# Reading the interface between a minibinder and a bacterial nucleotidyltransferase

The starting design is a 67-residue minibinder that sets a loop and part of its β-sheet against a bacterial nucleotidyltransferase.

Target sequence: MIDSIEIVKKQIVDALMPLNPEIIILFGSYAYGVPNKNSDLDICIVEKEYSNKWKEKEKIRKLLNKIDMPMDILNPKLDEFEFYKNEINSVYYDADKKGIWLWKKNS

Starting binder: SPKEDLKRGGLPPEQFIEYEIEKKNGRVVSGFVPKEIDKDYIDLYLPDNNGRPLMRIPKKDILRLRQ

This is the structural model for those sequences.
């Protein structure tokens, strides 16, 4: 049980590396709540640059498609994430403060 | 456009108003607020957050709303 979620975490990180992400965070019920069988994995992937947010979300979903778990994807740019992570009661505040950090790029 | 982004995000544009919100602590945030508003707080949305609110702002913390 613990091993299977740890495997999924590694699969997520490995699948997303081609995007050279700045940050990957697992948030929501799997991070700080009580998940049930209908719960999505909530993934926040932060990238520095891309030209179209909707096309980028589509690309992310395709990279994650082989992982057999339902996922809810947030894909802010780094500046959006850093602005809103300081807003108490925001989804990005909760991800930043309570989430499980799967990846953080070394600069 | 904002209306096209709302539609793409699954948020019916006719049910939202775009606001700039100045909070009493001096911070300013912008986004889309449902026309039907809770008694005690405002849910602020961005089109790309998969239908979940970006943040919930207690009304007591709001200095002003600007369209």

The binder's loop from Pro47 to Arg52 reaches the target's Trp54, Asp72 and Leu74. Its strand 4 runs beside target residues Asn89 to Tyr92, while strand 2 meets target Phe83, Tyr84 and Glu87. All structures and binding effects here are computed estimates that only experiments could confirm.

Each variant is compared with the baseline, the best design up to that point. Replacements are always in the binder, and target residues are identified as such.

## The arginines and the target's acidic residues

What are Arg8 to Gln, Val28 to Leu and Arg52 to Thr together predicted to do to binding?

Result: They impair predicted binding. In the baseline, Arg8 in helix 1 rests on target Trp54, and Val28 in strand 2 grazes target Phe83. The loop's Arg52 lies against target Phe27 and forms salt bridges with target Asp42 and Asp72. Threonine is short and neutral, so lost charge pairing is a plausible cause, but the variant has no reliable pose to confirm it.

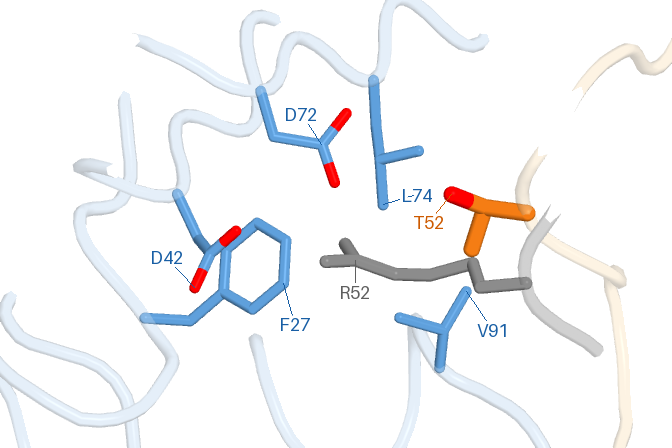
Arg52 to Thr near target Phe27, Asp42 and Asp72, with the old side chain gray, the new one orange and target residues blue. Throughout, dashed lines are the polar contacts of just the one model drawn; the discussion ignores those that don't recur across predictions.

Would Arg27 to Asn with Met55 to His make the binder better?

Result: Probably not; it looks far worse in the prediction. Arg27 in strand 2 pairs with target Glu87 and hydrogen-bonds to the backbone of target Phe83. Met55 in strand 4 lies against target Tyr84, Glu87 and Ser90. Asparagine lacks arginine's reach and charge, and histidine is stiffer and more polar than methionine. Either could matter, as the new placement is uncertain.

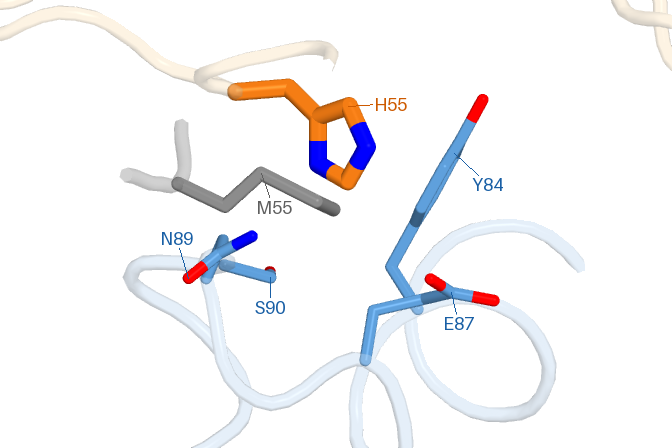
Met55 to His beside target Tyr84, Glu87, Asn89 and Ser90.

Is the variant with Asp5 to Trp, Pro47 to Arg and Arg52 to Asn predicted to strengthen or weaken binding?

Result: It is predicted to weaken it greatly. Target Trp54 originally has a glancing contact with Asp5 in helix 1 and a firmer one with Pro47 in the loop. No dependable pose emerges. Removing proline may loosen the loop, and Asn52, like threonine, offers the target's aspartates no positive charge.

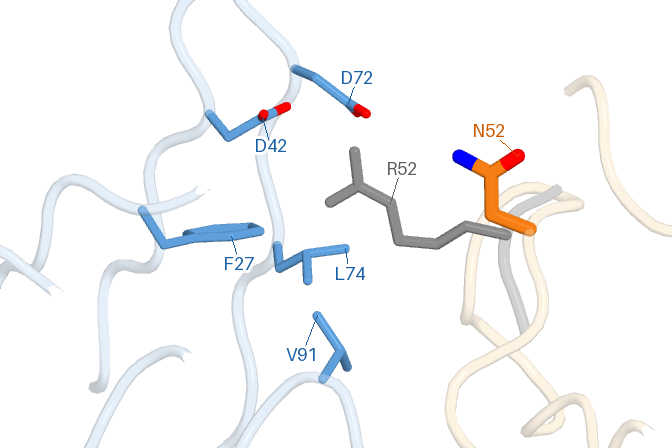
Arg52 to Asn, overlaid on the baseline pose near target Phe27, Asp42 and Asp72.

In predicted binding, is the variant with Arg27 to Asp, Pro53 to Ile and Arg56 to His an improvement or a regression?

Result: A large predicted regression, with no settled binding position. In the baseline, the loop's Pro53 just brushes target Val91, and Arg56 in strand 4 bonds through its backbone to target Asn89. Asp27 would put a negative charge where arginine pairs with target Glu87, making repulsion one likely contributor.

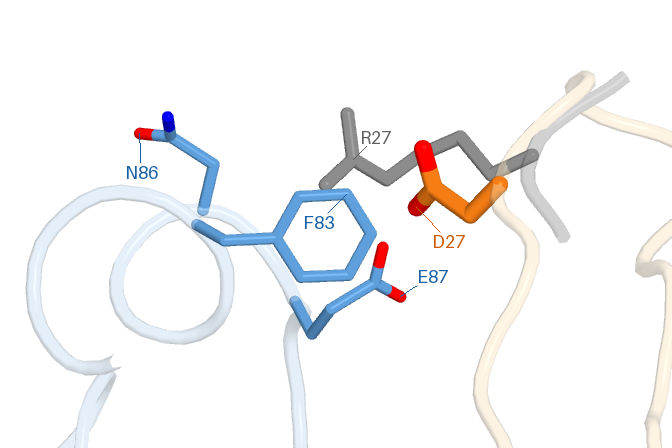
Arg27 to Asp, superimposed on the baseline pose beside target Phe83, Asn86 and Glu87.

## The aromatic surfaces and their charged neighbours

What predicted consequence do Arg8 to Tyr and Leu54 to Phe have for binding?

Result: Modelled binding becomes much weaker. Leu54 in strand 4 nestles against target Tyr84 and Tyr92 and makes a backbone hydrogen bond with target Val91. A rigid phenyl ring may fit this spot poorly, although the change at Arg8, beside target Trp54, could also be responsible. The pose is too uncertain to tell.

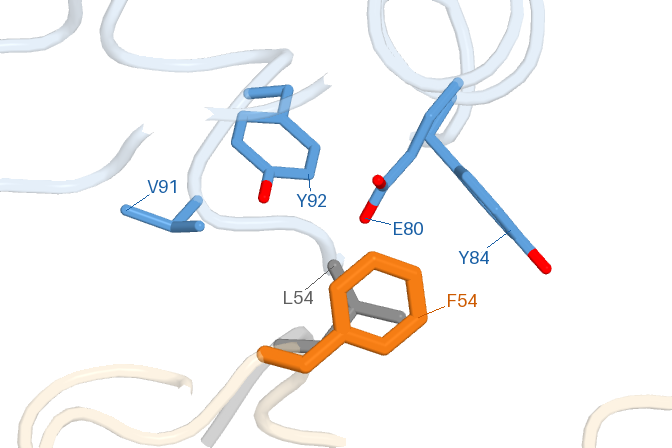
Leu54 to Phe among target Glu80, Tyr84, Val91 and Tyr92.

Is predicted binding diminished by Lys23 to Leu, Leu46 to Phe and Met55 to Asp?

Result: Yes, predicted binding is sharply diminished. Lys23 in strand 1 forms a salt bridge with target Glu87, while the loop's Leu46 only skims target Glu80 and Tyr84. The variant cannot be placed reliably, but it removes a positive partner of that Glu87 and introduces a negative neighbour at position 55, which probably costs binding.

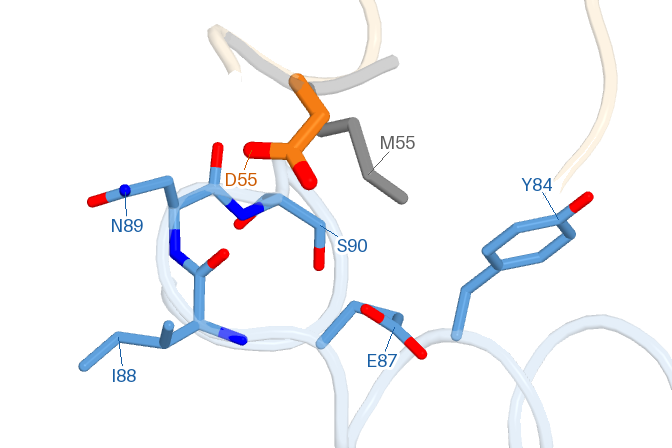
Met55 to Asp, laid over the baseline pose near target Tyr84, Glu87 and Ser90.

What do Arg27 to Glu and Asn49 to Gly do to predicted binding?

Result: They severely impair it in the model, leaving no trustworthy pose. Glutamate is longer than aspartate but would face target Glu87 with the same unfavorable charge. In the loop, Asn49 rests against target Leu74, and glycine has no side chain to maintain that contact.

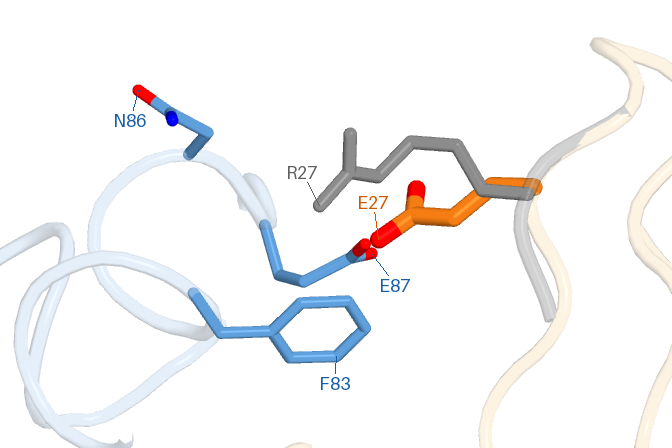
Arg27 to Glu, placed on the baseline pose next to target Phe83, Asn86 and Glu87.

Would Gly9 to Tyr with Asp48 to Tyr improve the binder?

Result: Probably not; the prediction is far worse. Gly9 in helix 1 sits at the edge of target Trp54. The loop's Asp48 touches that ring, pairs with target Lys53 and bonds through its backbone to target Lys57. Tyrosine would remove a like-charge encounter with target Glu80, but also the salt bridge. The added rings may crowd the site too, though their placement is unresolved.

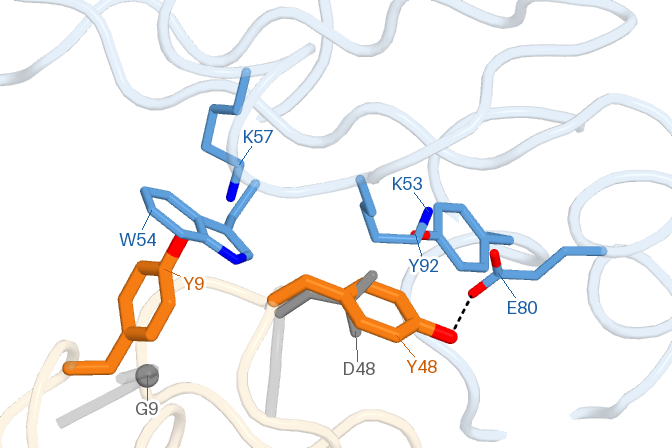
Asp48 to Tyr and Gly9 to Tyr around target Lys53, Trp54, Lys57 and Glu80.

## The loop beside target Leu74 and the adjoining strand

Are Asn49 to Leu and Leu63 to Lys predicted to strengthen or weaken binding?

Result: They are predicted to strengthen it greatly, and both carry forward into the new baseline. Leu49 keeps the contact with target Leu74, now setting a hydrocarbon side chain against it in place of a polar amide. Arg27 also gains contact with target Phe83. The better hydrophobic match is a reasonable explanation, but position 63, in strand 5 with no steady target contact before or after, could contribute indirectly.

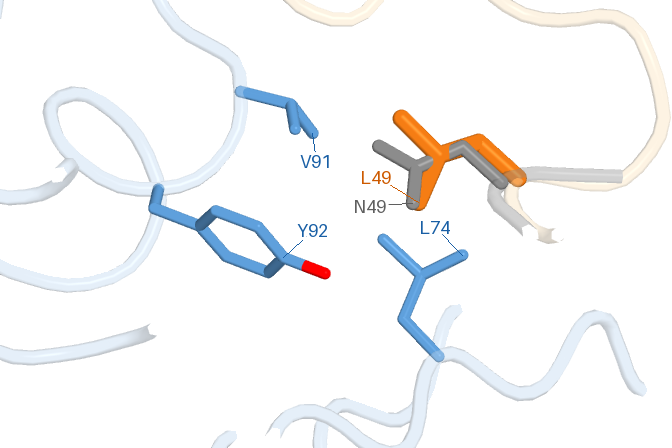
Asn49 to Leu beside target Leu74, Val91 and Tyr92.

Is the variant with Asp48 to Asn, Leu49 to Lys and Arg56 to Lys a predicted improvement or regression?

Result: A steep predicted regression. Asn48 resembles aspartate in shape but cannot form its salt bridge with target Lys53, and Lys49 would bring charge to the hydrophobic target Leu74. With no credible pose, it is unknown whether Lys56 keeps the backbone bonding to target Asn89.

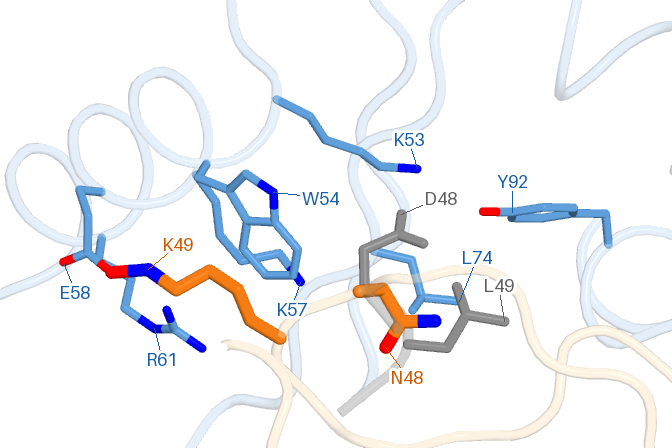
Asp48 to Asn and Leu49 to Lys near target Lys53, Trp54, Lys57 and Leu74.

What consequence are Leu46 to Arg and Met55 to Arg expected to have for binding?

Result: Predicted binding becomes far weaker. Leu46 lies just within reach of target Glu80, and Met55 rests on target Glu87 and Ser90. Arginines might seem to suit these acidic neighbours, yet the variant finds no convincing position. The contacts do not explain this, though leucine and methionine may help support the binder's own shape.

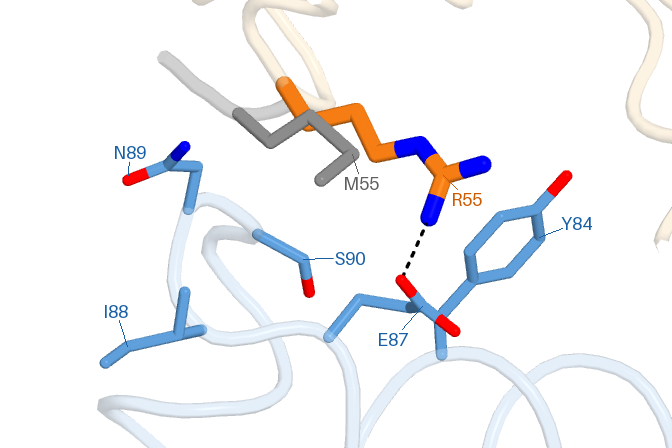
Met55 to Arg near target Tyr84, Glu87 and Ser90.

## The strands along target Phe83 to Tyr92

Is modelled binding diminished by Arg27 to Met, Val29 to Met and Leu54 to Ile?

Result: Yes, it is greatly diminished in the model. Met27 lies against target Phe83, Tyr84 and Glu87 but loses arginine's salt bridge and hydrogen bond. In strand 2, Val29 sits against target Phe83 and Glu87, whereas Met29 only grazes target Phe83 and Tyr84. Ile54 keeps leucine's contacts, which points toward strand 2 without clearing isoleucine.

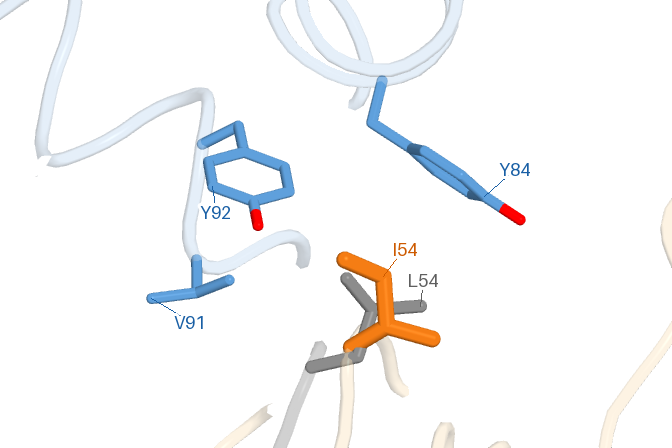
Leu54 to Ile against target Tyr84, Val91 and Tyr92.

What is the predicted effect of Arg8 to Met and Arg56 to Ile on binding?

Result: They substantially impair predicted binding. Met8 fails to hold arginine's contact with target Trp54. Ile56 keeps the backbone-to-backbone bond with target Asn89 but loses the bond from its backbone to that residue's side chain. Pro47 also stops resting on target Trp54, and Asn50 on target Asp72, suggesting that the loop sits less snugly.

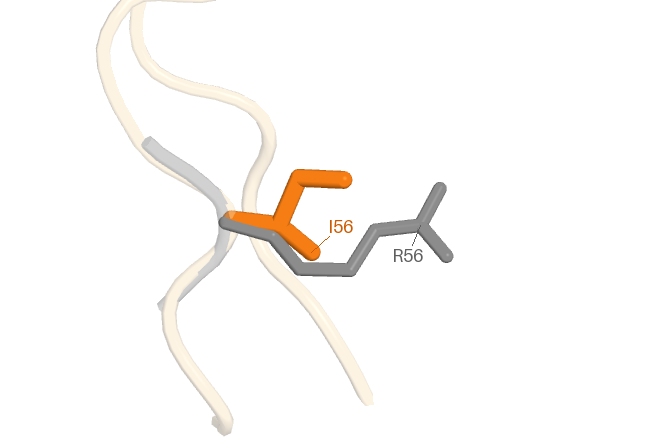
Arg56 to Ile, with no target residue near enough to be drawn.

Would Val29 to Lys with Leu54 to Thr make a better binder?

Result: Probably not; the computed outcome is much worse, and the pose is unreliable. Lysine puts a long, charged chain where valine meets target Phe83. Threonine is smaller and more polar than leucine and would likely cover less of target Tyr84 and Tyr92.

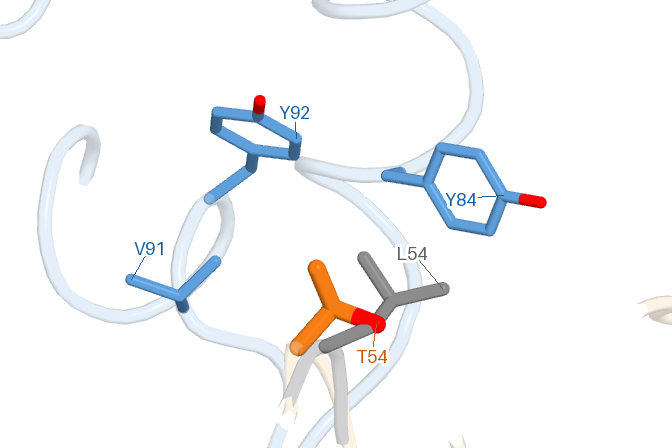
Leu54 to Thr, overlaid on the baseline pose beside target Tyr84, Val91 and Tyr92.

Are Ile37 to Thr, Arg56 to Tyr and Arg66 to Lys predicted to strengthen or weaken binding?

Result: They are predicted to strengthen it, and all three join the baseline. Tyr56 preserves arginine's backbone bonding to target Asn89, and adds side-chain hydrogen bonding and close contact with that residue. Position 37, in a loop, and position 66, in strand 5, have no steady target contact in either form. Tyrosine's ring and hydroxyl are the likeliest source of the gain, although no variant isolates them.

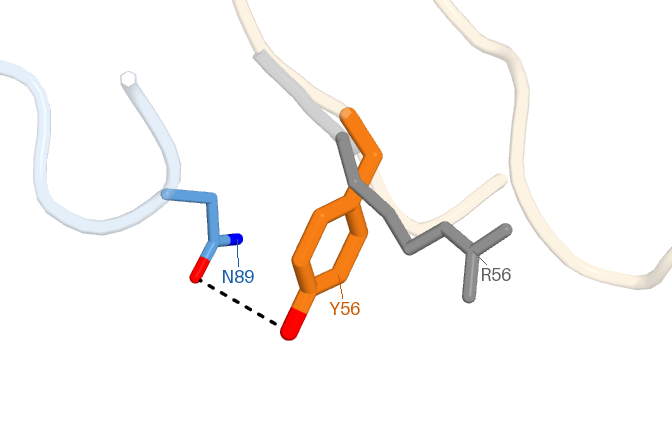
Arg56 to Tyr beside target Asn89.

In modelled binding, is the variant with Leu49 to Asn, Leu54 to Glu and Tyr56 to Lys an improvement or a regression?

Result: A major predicted regression. Asn49 leaves target Leu74 and merely brushes target Lys53, Trp54 and Lys57. Glu54 stays with target Val91 and Tyr92 but loses target Tyr84, and Lys56 keeps only the backbone-to-backbone bond with target Asn89.

Elsewhere, Lys23 gains a hydrogen bond to target Asn89, and Leu46 settles on target Tyr84. However, Arg8 loses target Trp54, Val29 loses target Phe83, and Arg27 loses its hydrogen bond to that phenylalanine's backbone. The new polar side chains seem to preserve the strand pairing while giving up surrounding packing.

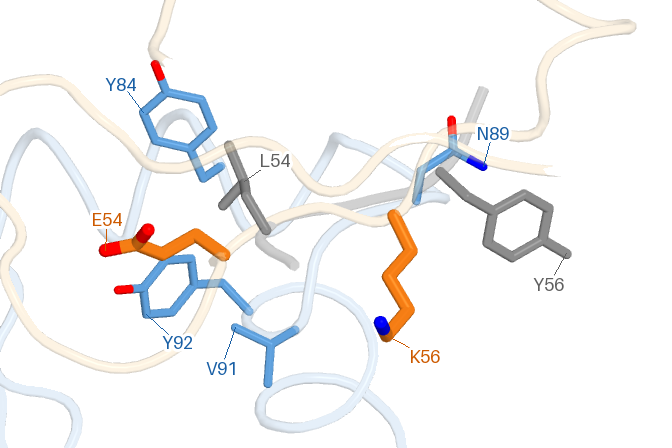
Leu54 to Glu and Tyr56 to Lys near target Tyr84, Asn89, Val91 and Tyr92.

## The whole interface

The best design carries Ile37 to Thr, Asn49 to Leu, Arg56 to Tyr, Leu63 to Lys and Arg66 to Lys. It is predicted to bind far better than the starting design, with a confidently modelled interface.

Final binder: SPKEDLKRGGLPPEQFIEYEIEKKNGRVVSGFVPKETDKDYIDLYLPDLNGRPLMYIPKKDIKRLKQ

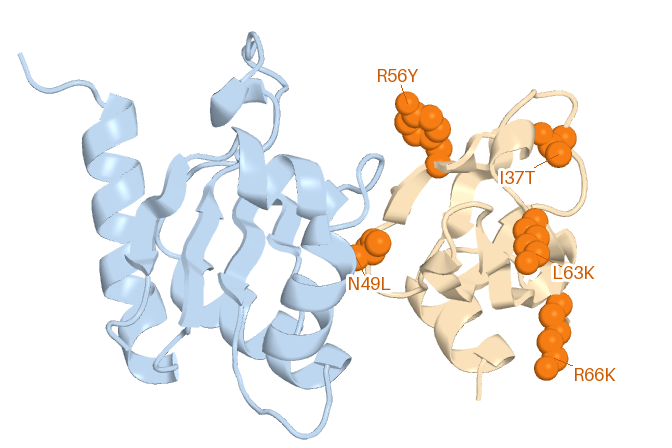
The whole final complex, with the target pale blue, the binder pale orange and side chains that differ from the start shown as orange spheres.

Because every variant combines replacements, the preferences at individual positions remain inferences. The predictions favor complementary charges: binder Arg27 and Lys23 at target Glu87, binder Arg52 at target Asp42 and Asp72, and binder Asp48 at target Lys53. In the loop, binder Asn50 supplies hydrogen bonds to target Lys57, Asp72 and the backbone of Ile73, though it is never varied.

They also favor moderately sized hydrophobic side chains: binder Leu49 on target Leu74, binder Leu54 on target Tyr84 and Tyr92, binder Val29 on target Phe83, and binder Met55 beside target Glu87 and Ser90. Binder Arg8 and Pro47 cover target Trp54. Strand 4 pairs with the target's backbone at Asn89 and Val91, and tyrosine at binder position 56 adds side-chain contact.

The predictions argue against neutralizing or reversing the paired charges, placing acids near target Glu87, putting polar or charged groups at the hydrophobic positions, and adding bulky rings at binder positions 48 and 54.